Designing a minibinder against an archaeal AtuA-like ferredoxin-fold protein

The target is an archaeal AtuA-like ferredoxin-fold domain-containing protein, or possibly one domain of it: MDNISIKLSELVHGRSGDKGDKINIALICHKRQWLPLLESVITPELLAKWFKGWSEGPFEVFPVCGVGAVNCLIHNVLQGGGTVSKRIDAQGKAVGQVLLGVEIAIDSKLAKRVGFDPSLL

The starting binder has 66 residues: MLIVTIQYSKKKGLYYTELTDEDIGIPPIERWLSKEDVEELMELLRNTIDASGDDVKFIFDDKEIN

A model of the two together, with the target as the first chain:
């Protein structure tokens, strides 16, 4: 089993926004057939790691299969955090932009199965 | 501004959708979607509009396409 590292933006475009103490993140695959790969990476467990220090959850991921996207919902987000310095502390819109630059580990066998080839980048 | 252009194809019975983002340089994302899937796309993106403003725009083009 071999994982390879890519930037999230190679797989999806992302938009996000906050409302109250929640953040919604829409991650839309560049190609619809890549959705199984995206689903294998974007999990509540990964969201918990990404938002450690900003939210204790819960973290929800909802596939939008017809569109080829996932909808992520981050609950109980700390507003204006205070002492925690850098990471994802911007307005909800900036979260999506920051996440596009984050590296993720993907399963090379699954990537090949869905036709995602990061070596062509 | 995220712009979603939506055009119906009577021949295919589907909507051609093109998603572009004026703020972030991405390749256009193109999909052929059912009516129900267009509605899901719109709801997905509406959930990302925060209190600071409406930065997603849906454009329904009445021209029929193949």
């Amino acid at each position: 089993m071999d994982n390879i590292s890519i930037k999230l933006s190679e797989l999806v475009h992302g938009r996000s926004g906050d409302k109250g103490d929640k953040i919604n993140i829409a991650l839309i695959c560049h190609k619809r057939q890549w959705l199984p790969l995206l689903e294998s990476v974007i999990t509540p467990e990964l969201l918990a790691k990404w938002f450690k220090g900003w939210s204790e959850g819960p973290f929800e991921v909802f596939p939008v299969c017809g569109v080829g996207a996932v909808n992520c919902l981050i609950h109980n987000v700390l507003q204006g955090g205070g002492t925690v310095s850098k990471r994802i502390d911007a307005q909800g819109k900036a979260v999506g932009q920051v996440l596009l630059g984050v590296e993720i580990a993907i399963d090379s066998k699954l990537a090949k199965r869905v036709g995602f080839d990061p070596s062509l980048l | 501004m995220l712009i979603v252009t939506i055009q119906y194809s009577k021949k295919k019975g589907l909507y051609y959708t093109e998603l572009t983002d004026e703020d972030i340089g991405i390749p256009p994302i193109e999909r052929w979607l059912s009516k129900e899937d267009v509605e899901e796309l719109m709801e997905l993106l509406r959930n990302t509009i925060d209190a600071s403003g409406d930065d997603v725009k849906f454009i329904f083009d009445d021209k029929e396409i193949n």

The target site includes His13 and the basic Arg15 and Lys93, a largely nonpolar patch around Ala26, Ile28, Val64 and Val67, and accessible backbone groups near Cys29. The binder meets it with strands, loops and a helix. All structures and outcomes here are computed, with effects on binding inferred from models of the complex rather than measured. Every mutation is in the binder, and each round is compared with the running best, initially the starting design.

Round 1. What does Glu64→Pro do at a loop position that has no lasting contact with the target? Result: Predicted affinity is essentially unchanged, and the starting design stays. Proline makes no lasting contact either, so the interface probably notices neither the lost charge nor the stiffer backbone.

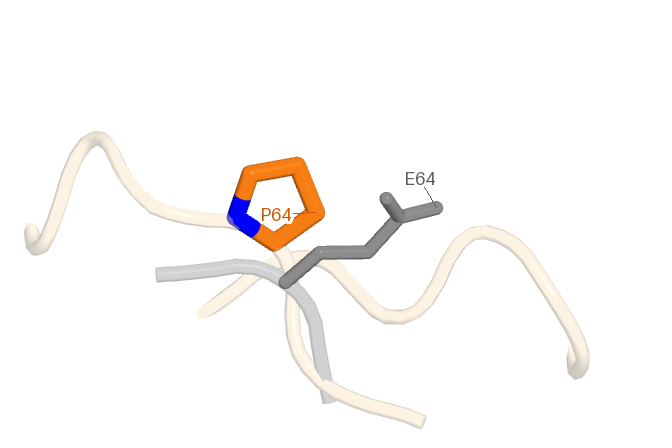
Glu64→Pro is shown with the old side chain gray and the new one orange; target residues, blue in close-ups, are too distant to appear here. The close-ups each come from a single predicted structure, whose polar contacts are dashed; a bond that most other predictions lack is treated as absent in the text.

Round 2. Helix residue Asn47 rests against target Asn24, Thr48 meets target Arg15 and Ser16, and loop residue Asp50 lies near the like-charged target Asp18. What follows from Asn47→Thr + Thr48→Tyr + Asp50→Lys? Result: Predicted affinity falls sharply. Thr47 and Tyr48 keep the same partners, while Lys50 grazes target Lys19. Salt bridges to target Arg15 and Lys93 pass from binder Asp55 to Asp54, suggesting a rearranged loop, but no single mutation can be blamed.

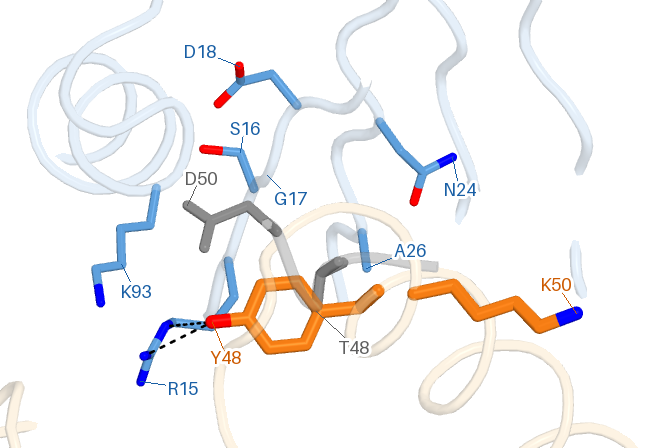
Thr48→Tyr + Asp50→Lys are shown with target residues including Arg15, Ser16, Asp18 and Lys93.

Round 3. Asp21, on the second strand, packs against and hydrogen-bonds to target His13, and forms a salt bridge with target Arg15. How does Asp21→His fare? Result: It underperforms badly in silico. Histidine still lies against target His13 but makes neither polar interaction, which probably explains the drop. Binder Ile24 also loses its contact with that target histidine.

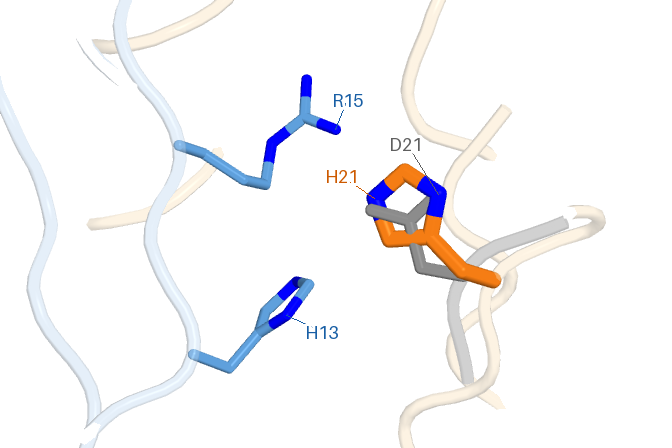
Asp21→His is shown beside target His13 and Arg15.

Round 4. Loop residue Ile26 touches target His13. In the helix, Leu44 covers target Ala26, Ile28 and Asn71, and Leu45 just reaches target Ile28. What comes of Ile26→Val + Leu44→Phe + Leu45→Pro? Result: The predicted effect is strongly negative, and the binder can no longer be placed reliably. Proline may disrupt the helix and phenylalanine may crowd the surface, but the three effects cannot be separated.

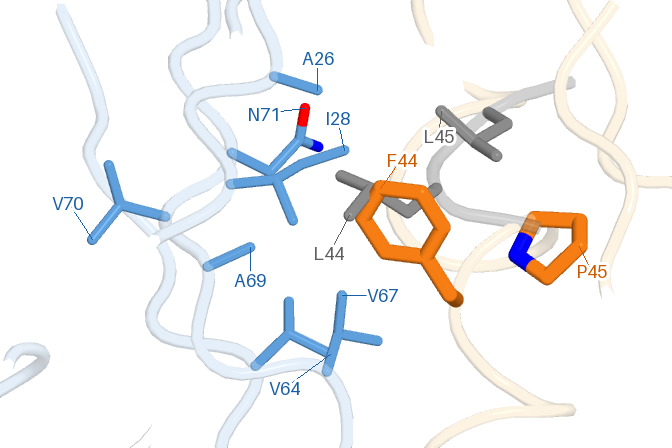
Leu44→Phe + Leu45→Pro appear with target residues including Ala26, Ile28, Val64 and Asn71.

Round 5. Loop residue Asp50 sits near another negative charge, target Asp18. What happens when Asp50→Arg reverses its sign? Result: The mutation is expected to hurt. Arginine finds no stable partner, and binder Asp55 loses its salt bridge to target Arg15, as in round 2. A positive charge here may unsettle the loop's approach to a basic surface.

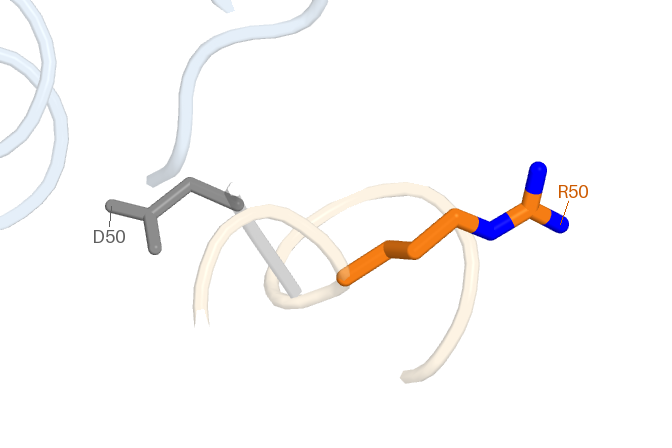
Asp50→Arg is shown with the old binder laid onto the new pose and no target residue near enough to draw.

Round 6. Arg31, on the third strand, hydrogen-bonds to the backbone of target Cys29, His30 and Val67 and leans on target Arg32. What does Arg31→Glu do? Result: The predicted effect is roughly neutral, so arginine stays. Glutamate forms a salt bridge with target Arg32 and a hydrogen bond to its backbone, perhaps offsetting the lost bonds. Binder Thr48 also shifts from target Arg15 toward Gly17, Asn24 and Ala26.

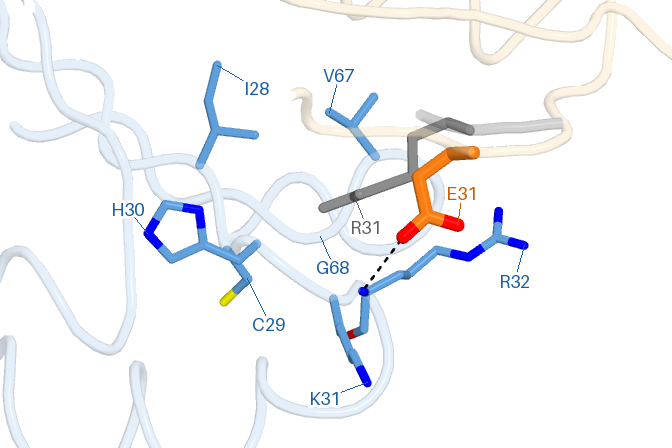
Arg31→Glu appears with target residues including Cys29, His30, Arg32 and Val67.

Round 7. Met1, at the start of the chain, only brushes target Arg15. How does Met1→Ile compare? Result: Predicted affinity falls. Isoleucine makes the same faint contact, and binder Leu45 gains packing against target Ile28. These contacts do not explain the loss.

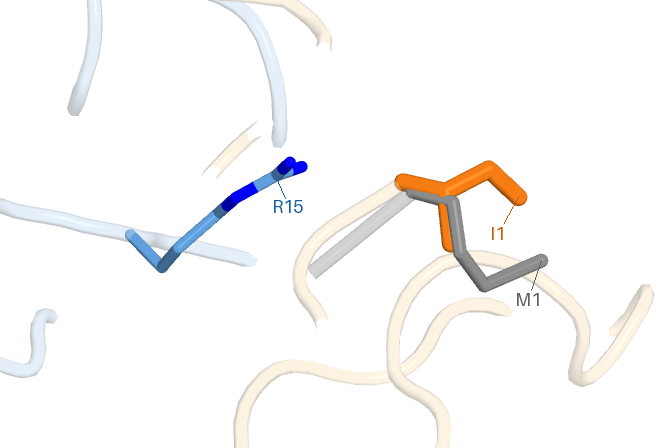
Met1→Ile is shown near target Arg15.

Round 8. Loop residue Ile24 lies against target His13 and Gln97. What is the effect of Ile24→Val? Result: It outperforms the starting design in silico and becomes the running best. Valine, one carbon smaller, keeps the contact with target His13 and gives up the one with Gln97. It may fit more comfortably, although the contacts alone do not account for the gain.

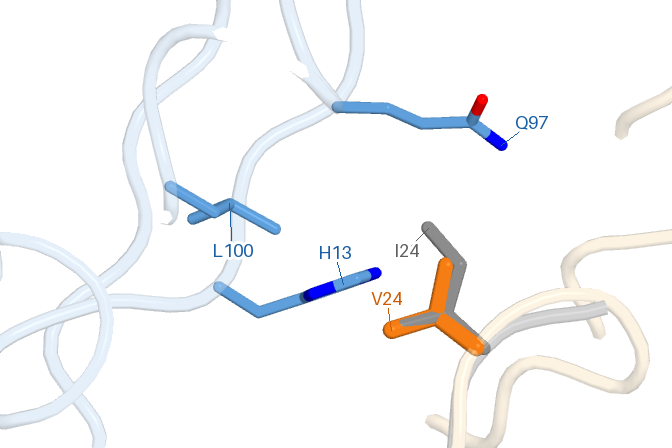
Ile24→Val is shown with target His13, Gln97 and Leu100.

Round 9. Leu33, on the third strand, lightly touches target Gly66 and Val67. What does Leu33→Glu bring? Result: Predicted affinity falls steeply, and no dependable binding arrangement emerges. A charge is probably costly in these nonpolar surroundings, and the leucine may also support the binder's own fold.

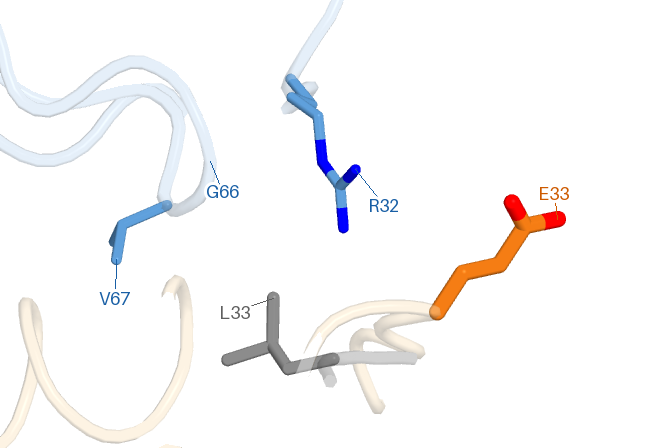
Leu33→Glu is laid onto the earlier design's pose, beside target Arg32, Gly66 and Val67.

Round 10. Met1 grazes target Arg15, Val24 rests on target His13, and Arg31 touches target Arg32 while bonding to the backbone of target Cys29 and Val67. How does Met1→Gly + Val24→Leu + Arg31→Lys fare? Result: The combination is expected to hurt greatly. Lysine keeps both backbone bonds, but glycine has no lasting contact and leucine only skims target His13 and Leu100. A salt bridge from binder Asp23 to target Arg15 disappears. Leucine may displace that loop, though its effect is not isolated.

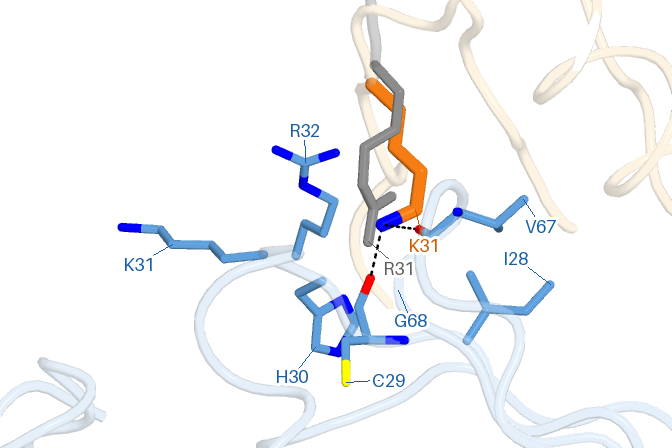
Arg31→Lys appears with target residues including Cys29, Arg32 and Val67.

Round 11. Strand residue Asp21 engages target His13 and Arg15. What happens with Asp21→Glu, which carries the same charge one carbon farther out? Result: The predicted effect is negative. Glutamate keeps the interactions of aspartate, but binder Asp23 loses its bridge to target Arg15 and binder Val24 its packing on target His13. Together with round 3, this suggests that both length and charge matter.

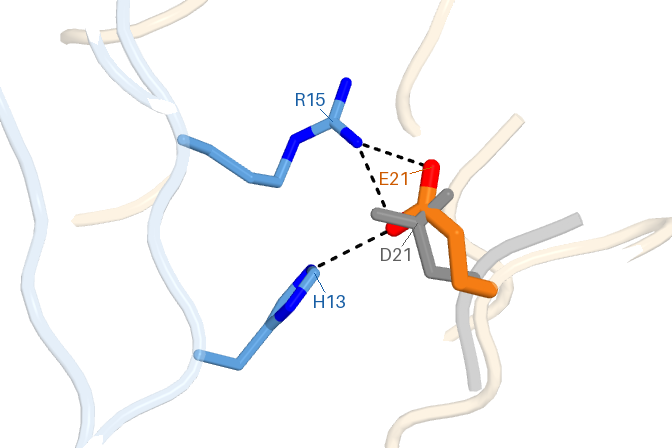
Asp21→Glu is shown with target His13 and Arg15.

Round 12. Loop residue Asp23 forms a salt bridge with target Arg15. What follows from Asp23→Ile? Result: The variant underperforms the running best in silico. Isoleucine settles against target Gln97 instead, and that packing apparently does not repay the lost charge pair.

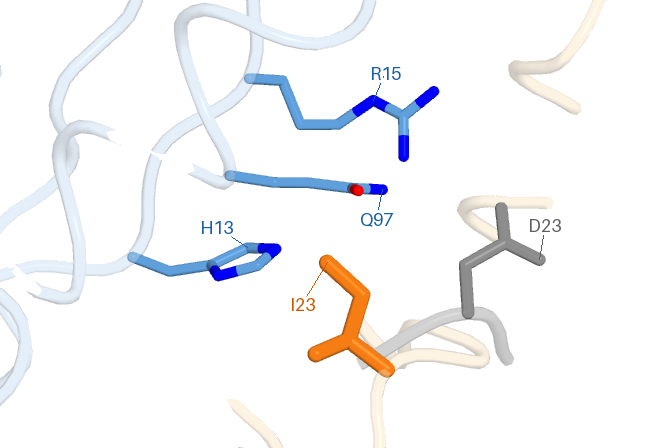
Asp23→Ile appears beside target His13, Arg15 and Gln97.

Round 13. Leu19, on the second strand, just reaches target His13 and Ile28, while loop residue Gly25 and fourth-strand Val56 have no regular target partner. What does Leu19→Ile + Gly25→Pro + Val56→Leu do? Result: Predicted affinity rises, and all three mutations join the running best. Ile19 packs against target Ile28 as binder Leu44 lets go of it, and the other two new residues still lack partners. Binder Thr48 leaves target Arg15, gaining a backbone hydrogen bond to target Gly17 and contacts with target Asn24 and Ile25, though a similar shift brings no net gain in round 6. Closer packing, a stiffer loop or a better-filled core could each contribute.

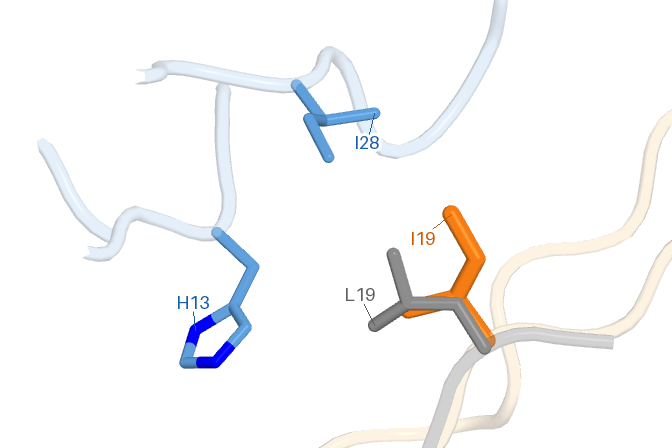
Leu19→Ile is shown with target His13 and Ile28.

Round 14. Helix residue Leu44 now covers target Ala26 and Asn71. How does the similarly sized but polar Leu44→Asn compare? Result: The predicted effect is strongly negative. Asparagine touches target Val64 and Asn71 but no longer Ala26, and binder Arg31 sits near the like-charged target Arg32. An amide is probably a poor substitute for leucine on this mostly nonpolar patch.

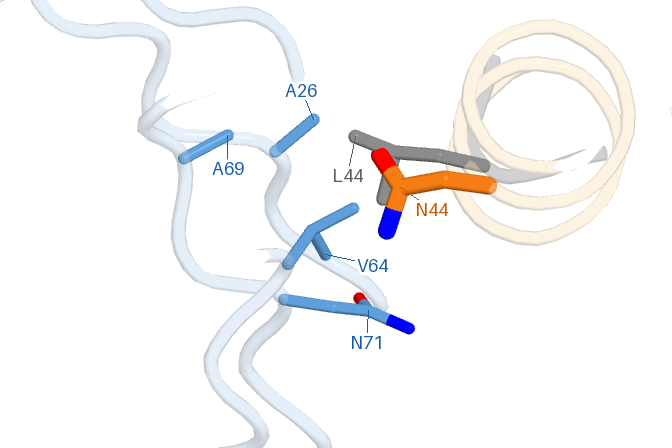
Leu44→Asn appears with target Ala26, Val64, Ala69 and Asn71.

Round 15. Along the helix, Glu40 leans on target Val64, while Glu36 and Glu43 make no sustained target contact. What comes of Glu36→Lys + Glu40→Asp + Glu43→Thr? Result: Predicted affinity holds about level, and the running best stays. The shorter Asp40 only brushes target Val64 and Val67, and the other two remain unengaged. These positions seem tolerant, although opposing effects could cancel.

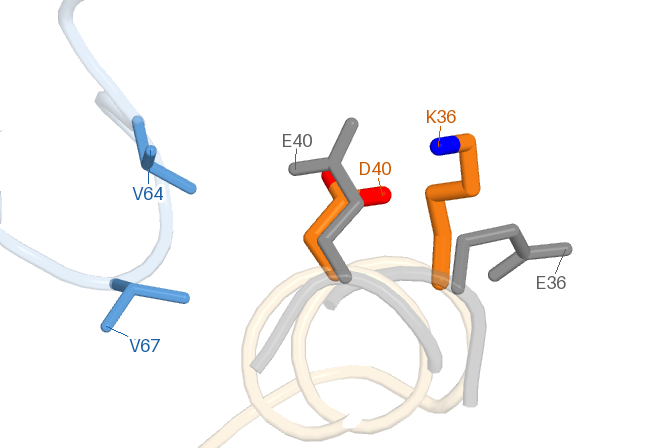
Glu36→Lys + Glu40→Asp are shown with target Val64 and Val67.

Round 16. Strand residue Arg31 bonds to the backbone of target Cys29, His30 and Val67 and touches target Arg32. What does Arg31→Tyr change? Result: The two designs perform about equally in silico, and arginine is retained. Tyrosine keeps the bonds to target Cys29 and Val67 and spreads across target Ile28, Lys31, Arg32 and Val67. Binder Trp32 and Leu33 gain contacts too. As in round 6, a different chemistry appears to serve about as well.

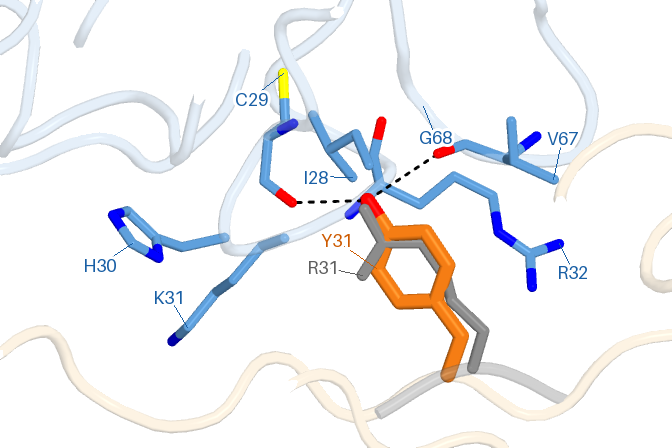
Arg31→Tyr appears with target residues including Ile28, Cys29, Lys31, Arg32 and Val67.

Round 17. Strand residue Asp21 holds target His13 and Arg15, loop residue Ile26 touches target His13, and helix residue Leu45 grazes target Ala26 and Ile28. How does Asp21→Phe + Ile26→Glu + Leu45→Tyr fare? Result: It underperforms by a wide margin in silico. Phe21 touches both former partners without polar bonds, Glu26 hydrogen-bonds to target His13, and Tyr45 meets target Ala26. Binder Leu2 and Ile19 lose their packing on target Arg15 and Ile28, respectively. Losing Asp21 is a likely cause, given round 3, but the other mutations may share the blame.

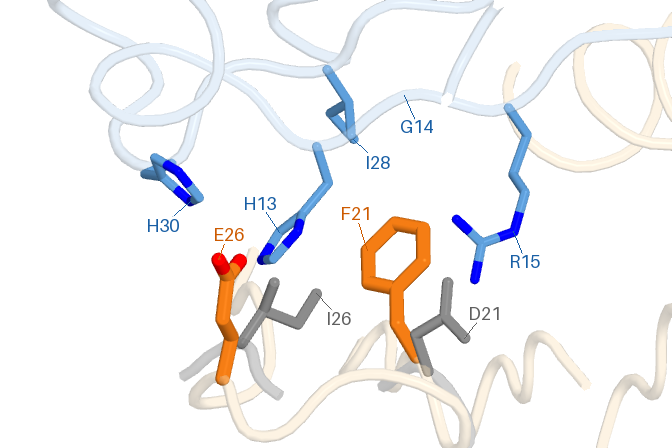
Asp21→Phe + Ile26→Glu appear with target residues including His13, Arg15 and Ile28.

The best design overall comes from round 13 and carries Leu19→Ile + Ile24→Val + Gly25→Pro + Val56→Leu. It outperforms the start in silico, and its interface is predicted with confidence.

Its sequence is: MLIVTIQYSKKKGLYYTEITDEDVPIPPIERWLSKEDVEELMELLRNTIDASGDDLKFIFDDKEIN

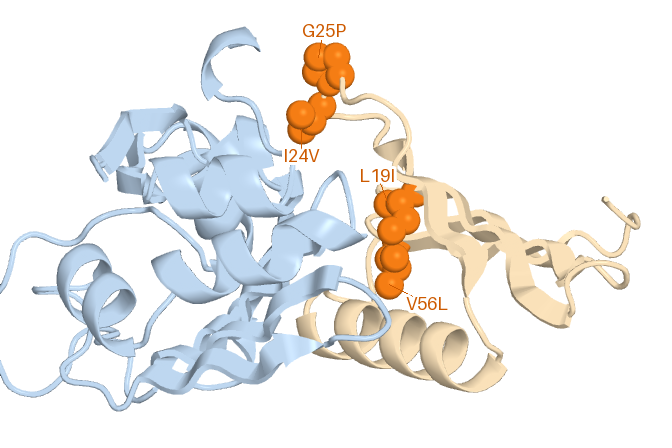
The final complex shows the target in pale blue and the binder in pale orange, with side chains that differ from the start as orange spheres.

What, then, does this target want from a binder? Around target His13 and Arg15, the predictions favor a short acid at binder position 21 and another at 23, flanked by nonpolar Leu2, Val24, Ile26 and Ile49. Binder Asp55 adds a salt bridge to target Lys93. Across target Ala26, Ile28 and Val67, they favor the aliphatic side chains of binder Ile19, Ile29, Leu41 and Leu44, with binder Thr48 nearby bonding backbone to backbone with target Gly17. Binder position 31 accepts arginine, glutamate or tyrosine, each hydrogen-bonding to the target backbone.

The predictions argue against lengthening or neutralizing binder Asp21, making position 23 nonpolar, and placing an acid at 33, a polar amide at 44, a positive charge at 50 or isoleucine at 1. Proline and bulky aromatics at helix positions 44, 45 and 48 also deserve caution, though that evidence comes only from combined mutations.